Designing a minibinder for a bacterial polymerase nucleotidyl transferase domain-containing protein

Target sequence: MASPGSETEKIITRYCEQLKKMGIVVEQTILFGSHARREAREGSDIDLVIVSSAFKDMSTRERLELLGIAAARLWQPIEALGYTPEESAHVEPATFLENIMQTGIPMG

Starting binder sequence: DIDEILDRAFDIIDNPKSDEKDFEEVEREAREILKEAKKNPDSEKYYVYAFEAKQLLKLLDARRRRARRR

Computed backbone of the complex, before any changes:
Amino acid sequence: MASPGSETEKIITRYCEQLKKMGIVVEQTILFGSHARREAREGSDIDLVIVSSAFKDMSTRERLELLGIAAARLWQPIEALGYTPEESAHVEPATFLENIMQTGIPMG
Amino acid sequence: DIDEILDRAFDIIDNPKSDEKDFEEVEREAREILKEAKKNPDSEKYYVYAFEAKQLLKLLDARRRRARRR
């Protein structure tokens, strides 16, 4: 009960391992949403931004299809968005990514 | 066809000329996809569709905030 973040970290680690098996080497993971705010309840989704060079030349939907397949294979309530390192380093003002980079928690 | 709906919805999100009428349509369609996915709880395909629809709604909310800053 006192460390829901520990179980969340284990789930995130397995997610990144699954993504790697699919050819997506995770370079950075940012946790946001209720888990990052320590407001998560039973059944809360794990909200992530995944940073990987593998997303280069992929559309938004192509990235989400791969991220969703990985979540499905783990049977875990993961919600994720994918960006390249270049996109995460050059965040445009007032974008979704800017908010996440300002309020999220970098994970391993 | 859910694939066609999702393709168009993401095109709307990425198009700088999209307006509130477009956003309302995207929101309605994303929520309908979520309803359909609940009817298919053991389907990997619908799990992925629901995953996509959830992220679409997050991106839509951010897009609406950007529009209001103008």
């Amino acid at each position: 009960m006192a460390s829901p973040g520990s179980e969340t970290e284990k789930i995130i680690t397995r997610y990144c391992e699954q993504l790697k098996k699919m050819g997506i080497v995770v370079e950075q993971t940012i946790l946001f949403g209720s888990h990052a705010r320590r407001e998560a309840r039973e059944g809360s989704d794990i909200d992530l931004v995944i940073v990987s060079s593998a997303f280069k030349d992929m559309s938004t939907r192509e990235r989400l299809e791969l991220l969703g397949i990985a979540a499905a294979r783990l049977w875990q309530p993961i919600e994720a968005l994918g960006y390249t390192p270049e996109e995460s380093a050059h965040v445009e003002p007032a974008t979704f990514l800017e908010n996440i980079m300002q309020t999220g928690i970098p994970m391993g | 066809d859910i694939d066609e709906i999702l393709d168009r919805a993401f095109d709307i999100i990425d198009n700088p000329k999209s307006d509130e009428k477009d956003f309302e349509e995207v929101e309605r369609e994303a929520r309908e996809i979520l309803k359909e996915a609940k009817k298919n709880p053991d389907s990997e395909k619908y799990y992925v569709y629901a995953f996509e629809a959830k992220q679409l709604l997050k991106l839509l909310d951010a897009r609406r905030r950007r529009a209001r800053r103008r």

The site on this nucleotidyl transferase domain includes a helical stretch from T60 to R73, a loop carrying W75 and Q76, and strand residues I78 to L81, with D47 and F96 nearby. The 70-residue binder meets it with its first and third helices. All structures and outcomes here are computer predictions, with no laboratory measurement behind them. Each step is made on the baseline, the best design so far, and compared with it.

Step 1. What comes of E to F at position 44? This glutamate in the binder's third helix only grazes the target's A72 and R73. Result: The design scores above the baseline, and F44 is carried forward. The ring packs against the target's I69, A72 and R73, probably covering nonpolar surface that the charged glutamate left exposed.

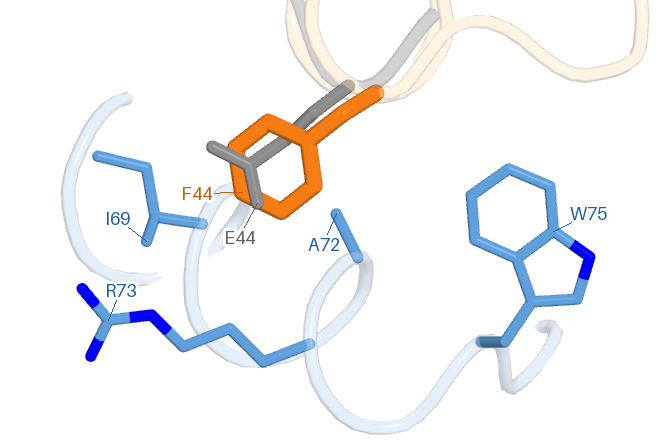
E to F at position 44 beside target I69, A72, R73 and W75, with the old side chain gray, the new one orange and the target's residues blue. These views use one predicted model apiece and draw its polar contacts as dashes; the text goes by what most predictions agree on, which may be fewer bonds.

Step 2. How does the binder fare with Y to F at position 47, E to M at 52 and R to E at 66, all in the third helix? Y47 lies against the target's A71, A72 and W75 and hydrogen bonds to its Q76 backbone. E52 forms a salt bridge with target R61 but presses on the like-charged E65. R66 brushes target A94 and T95. Result: The trio scores above the baseline, and all three replacements are kept. F47 retains the packing without the hydrogen bond, M52 packs on target R61, L64 and E65, and E66 has no steady contact. Trading charge repulsion for nonpolar packing at 52 may help, but no replacement can be credited alone.

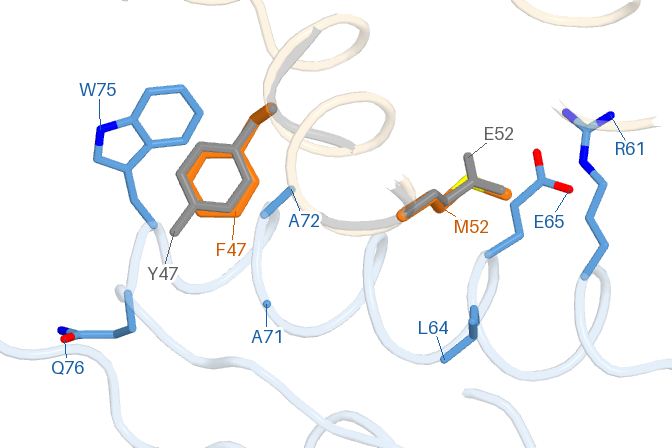
Y to F at position 47 and E to M at 52, with target R61, L64, E65, A71, A72, W75 and Q76.

Step 3. What about R to I at position 65? The binder's arginine, late in the third helix, skims the target's F96. Result: The design scores level with the baseline, which stands. Isoleucine makes no lasting contact, and the arginine's faint touch seems to have added little.

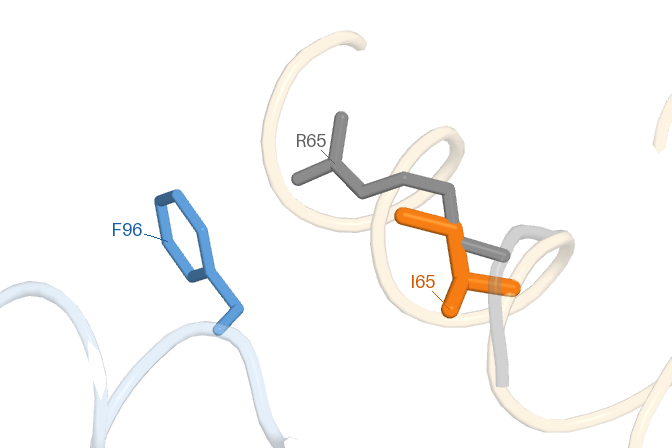
R to I at position 65, near target F96.

Step 4. What follows from K to V at position 58? This third-helix lysine forms salt bridges with the target's D47 and E79. Result: There is no real change, and K58 stays. Valine gives up the salt bridges and packs on target F96, so one kind of contact may offset the other.

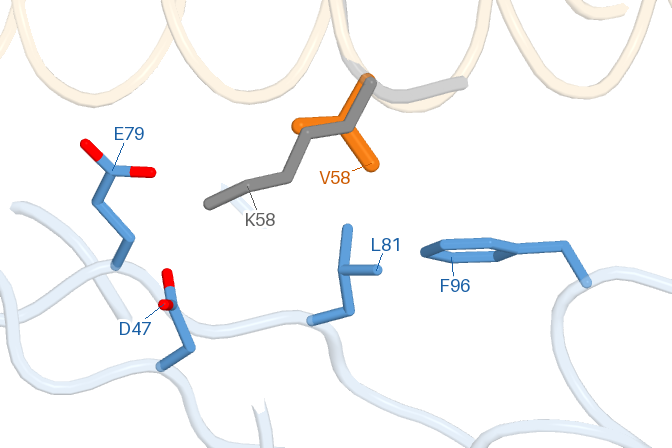
K to V at position 58, with target D47, E79, L81 and F96.

Step 5. Does A to L at position 67 matter? The alanine sits near the end of the third helix without a steady target contact. Result: The variant ties with the baseline and is set aside. Leucine finds no partner either, which likely explains the tie.

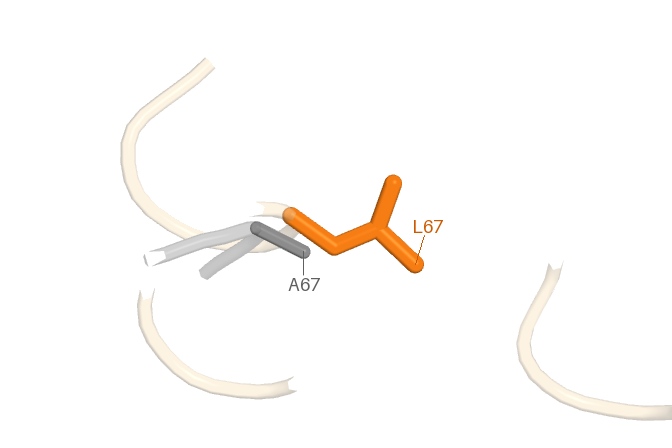
A to L at position 67, with no target residue close enough to draw.

Step 6. And D to S at position 61? This aspartate in the binder's third helix has no regular partner on the target. Result: It scores about the same, so D61 remains. Serine also stays clear of the target, suggesting that the charge here matters little.

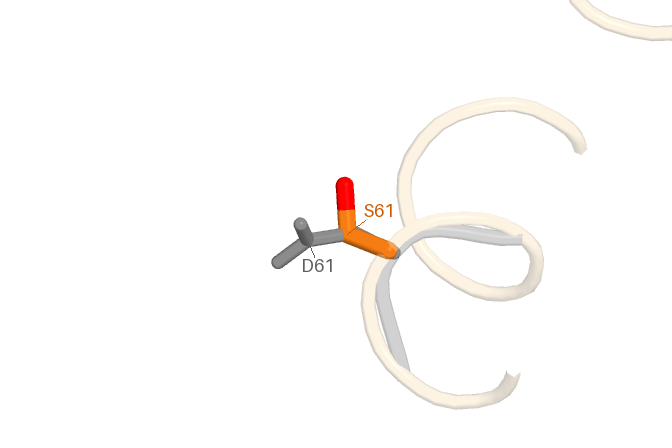
D to S at position 61, with no target residue in drawing range.

Step 7. What does D to N at position 7 do? The first-helix aspartate forms a salt bridge with the target's R61. Result: The outcome is essentially unchanged, and D7 is retained. Asparagine hydrogen bonds to target R61 and packs against it, so a neutral polar partner appears sufficient.

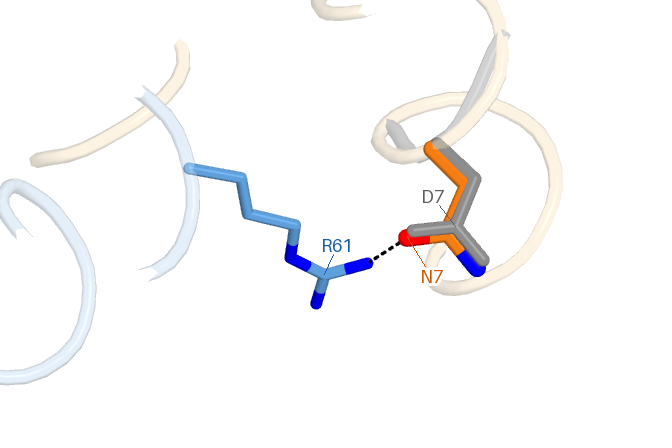
D to N at position 7, beside target R61.

Step 8. What happens when D to N at position 7 and K to V at 58 join K to R at 54? D7 pairs with the target's R61, and K58 with its D47 and E79. K54, in the third helix, packs on target E79 and forms a salt bridge with it. Result: The combination scores on a par with the baseline and is not adopted. N7 hydrogen bonds to target R61, V58 rests on target F96, and the binder's Q55 gains a hydrogen bond to the target's A80 backbone. R54 preserves the lysine's contacts, as one might expect of another long, positive side chain.

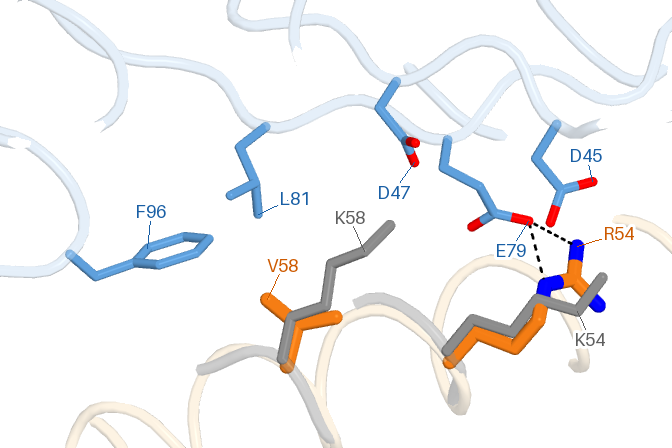
K to V at position 58 and K to R at 54, with target D45, D47, E79, L81 and F96.

Step 9. What is the effect of K to R at position 35? The lysine belongs to the second helix and makes no steady target contact. Result: The two designs score alike, and the baseline holds. Arginine keeps the charge and likewise lies away from the interface.

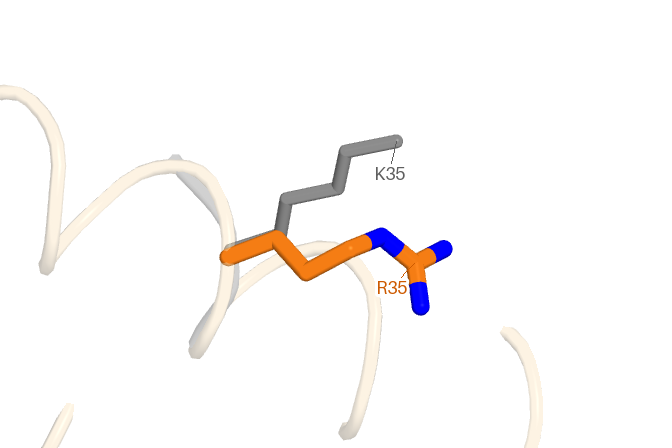
K to R at position 35, with no target residue near enough to show.

Step 10. How do D to Q at position 7, D to Y at 14 and F to H at 44 work together? In the first helix, D7 pairs with the target's R61 and D14 hydrogen bonds to its T60. F44 covers target I69, A72 and R73. Result: This design scores far below the baseline and is dropped. Q7 and Y14 each hydrogen bond to, and pack on, the same partner as before. H44 leaves target I69 and R73 and lies against A72 and W75. Given step 1, losing the phenyl ring's packing is a plausible cause, though the other replacements may share the blame.

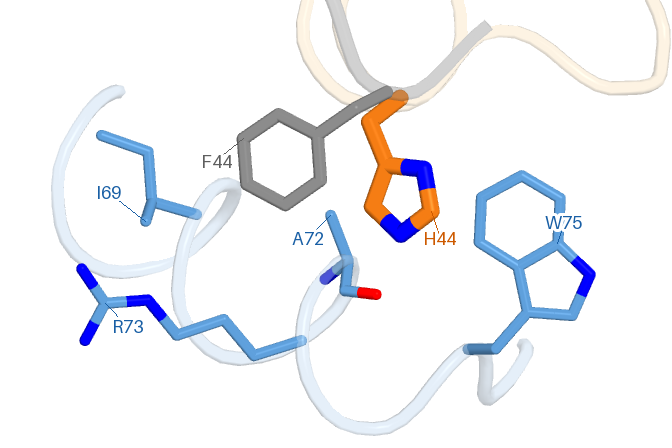
F to H at position 44, with target I69, A72, R73 and W75.

Step 11. What of D to F at position 42, S to F at 43 and F to W at 47? D42 and S43, in the loop before the third helix, lightly touch the target's W75. F47 packs on target A71, A72 and W75. Result: The variant scores below the baseline, so none is kept. F42 packs on target W75, F43 has no steady contact, and W47 trades target A71 for Q76. Tryptophan may be too bulky to settle against the small alanine, but the loop changes could also be responsible.

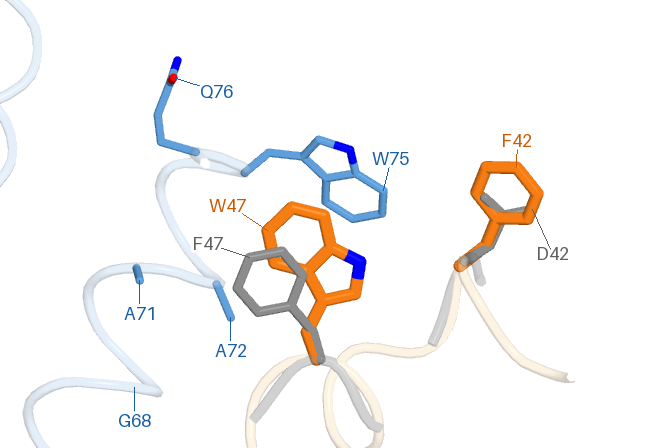
F to W at position 47 and D to F at 42, with target G68, A71, A72, W75 and Q76.

Step 12. Does L to I at position 57 change anything? This third-helix leucine has no consistent contact with the target. Result: It scores even with the baseline, and L57 stays. Isoleucine is similarly nonpolar and makes no steady contact either.

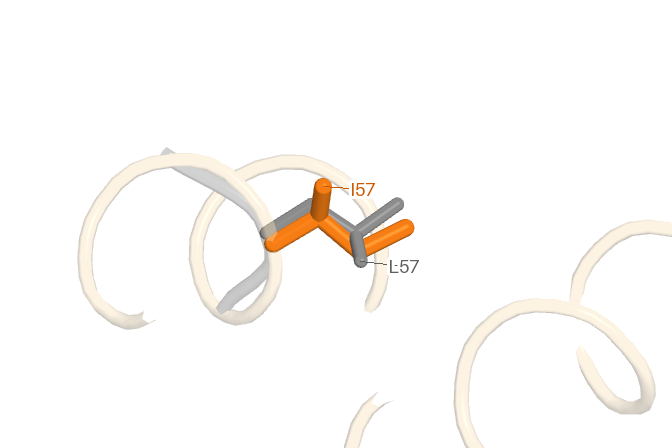
L to I at position 57, with no target residue close enough to appear.

Step 13. Where do D to T at position 14, F to H at 51 and M to T at 52 lead? D14 hydrogen bonds to the target's T60. F51, midway along the third helix, nestles among target L64, L67, G68, A71, I78, E79 and A80. M52 lies on target R61, L64 and E65. Result: Together they score below the baseline and are discarded. T14 loses the hydrogen bond, and T52 only brushes target L64 and E65. H51 hydrogen bonds to the backbone of target L64 and A80 but no longer packs on A71, I78 or A80. The binder's V48 and Q55 pick up contacts. The new hydrogen bonds apparently do not repay the lost packing, though the cost cannot be assigned to one position.

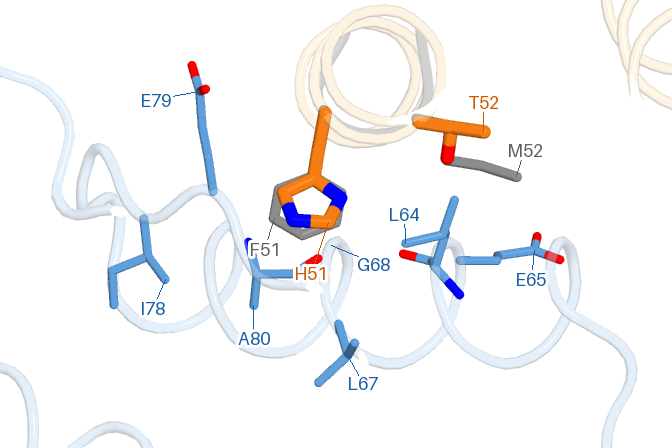
F to H at position 51 and M to T at 52, with target L64, E65, L67, G68, I78, E79 and A80.

Step 14. How does Q to L at position 55 turn out? The third-helix glutamine packs on the target's L64, E79 and L81. Result: The design scores much like the baseline, which is retained. Leucine keeps those contacts and adds target A80. The binder's K58 now packs on target E79, while K54 loses its salt bridge to that residue, so gains and losses may cancel.

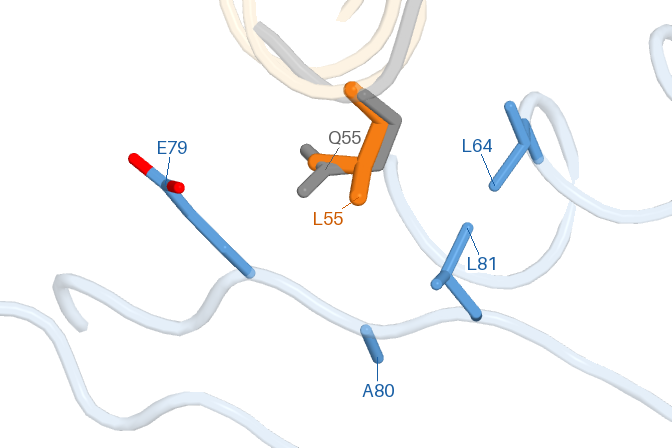
Q to L at position 55, with target L64, E79, A80 and L81.

Step 15. What does L to V at position 59 bring? This leucine in the third helix rests against the target's L81. Result: Valine scores below the baseline, and L59 remains. The shorter side chain scarcely reaches target L81, suggesting that leucine's length is needed for this hydrophobic contact.

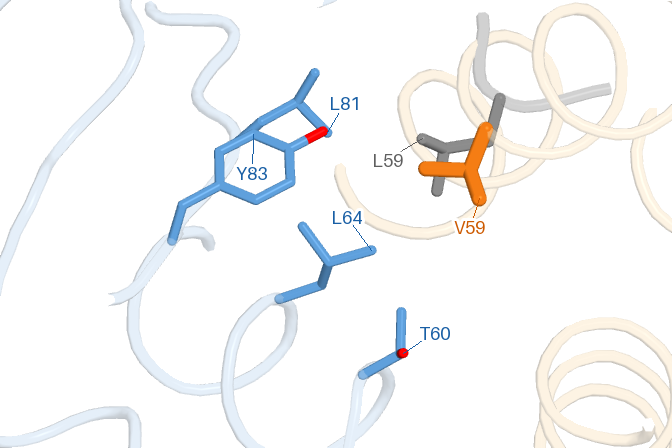
L to V at position 59, with target T60, L64, L81 and Y83.

Step 16. What happens with D to Y at position 42, F to S at 51 and E to L at 66? D42 grazes the target's W75, F51 fills the space between target L64, A71 and the strand at I78 to A80, and E66 has no steady partner. Result: The set scores below the baseline and is not kept. Y42 and L66 leave the contacts at their positions unchanged, while S51 holds only a hydrogen bond to target E79. The binder's Q55 gains a hydrogen bond to the target's A80 backbone, but F44 loses target I69, M52 loses L64, and K58 loses its salt bridge to E79. Removing the central ring probably loosens its neighbours too, although that replacement is not tested alone.

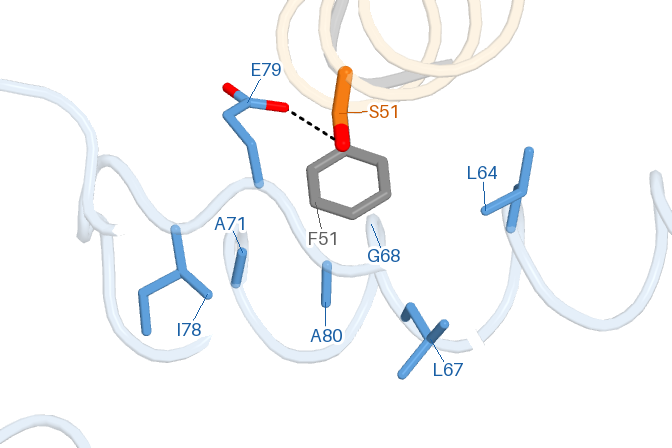
F to S at position 51, with target L64, L67, G68, A71, I78, E79 and A80.

The best design overall comes from step 2 and carries F44, F47, M52 and E66. It scores above the starting binder, and its interface is predicted with confidence.

Final binder sequence: DIDEILDRAFDIIDNPKSDEKDFEEVEREAREILKEAKKNPDSFKYFVYAFMAKQLLKLLDARRREARRR

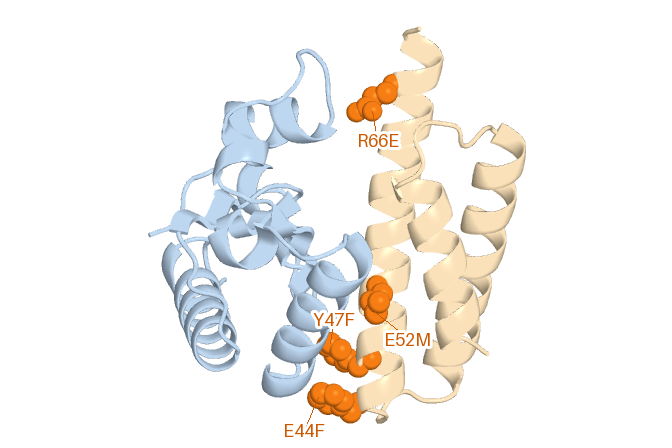
The whole final complex, with the target pale blue, the binder pale orange and side chains that differ from the start as orange spheres.

What does this target want from a binder? The predictions favor a nonpolar face along the third helix. The clearest evidence is for phenylalanine at binder position 44, over target I69, A72 and R73, and leucine at 59, reaching target L81. Combined replacements also support phenylalanine at 51 between the target's helix and strand, phenylalanine at 47 against its A71, A72 and W75, and methionine at 52 beside its L64 and E65.

Around this core, binder D3, D7, F10 and D14 meet the target near T60 and R61, and K54 and K58 meet its acidic patch. There is latitude here: asparagine at 7, arginine at 54, leucine at 55 and valine at 58 all appear in designs that score level with the baseline. Single replacements at 35, 57, 61, 65 and 67 make little difference. The predictions argue against shortening the side chain at 59 and, less certainly, against polar residues at 44, 51 and 52 or added aromatic bulk at 42, 43 and 47.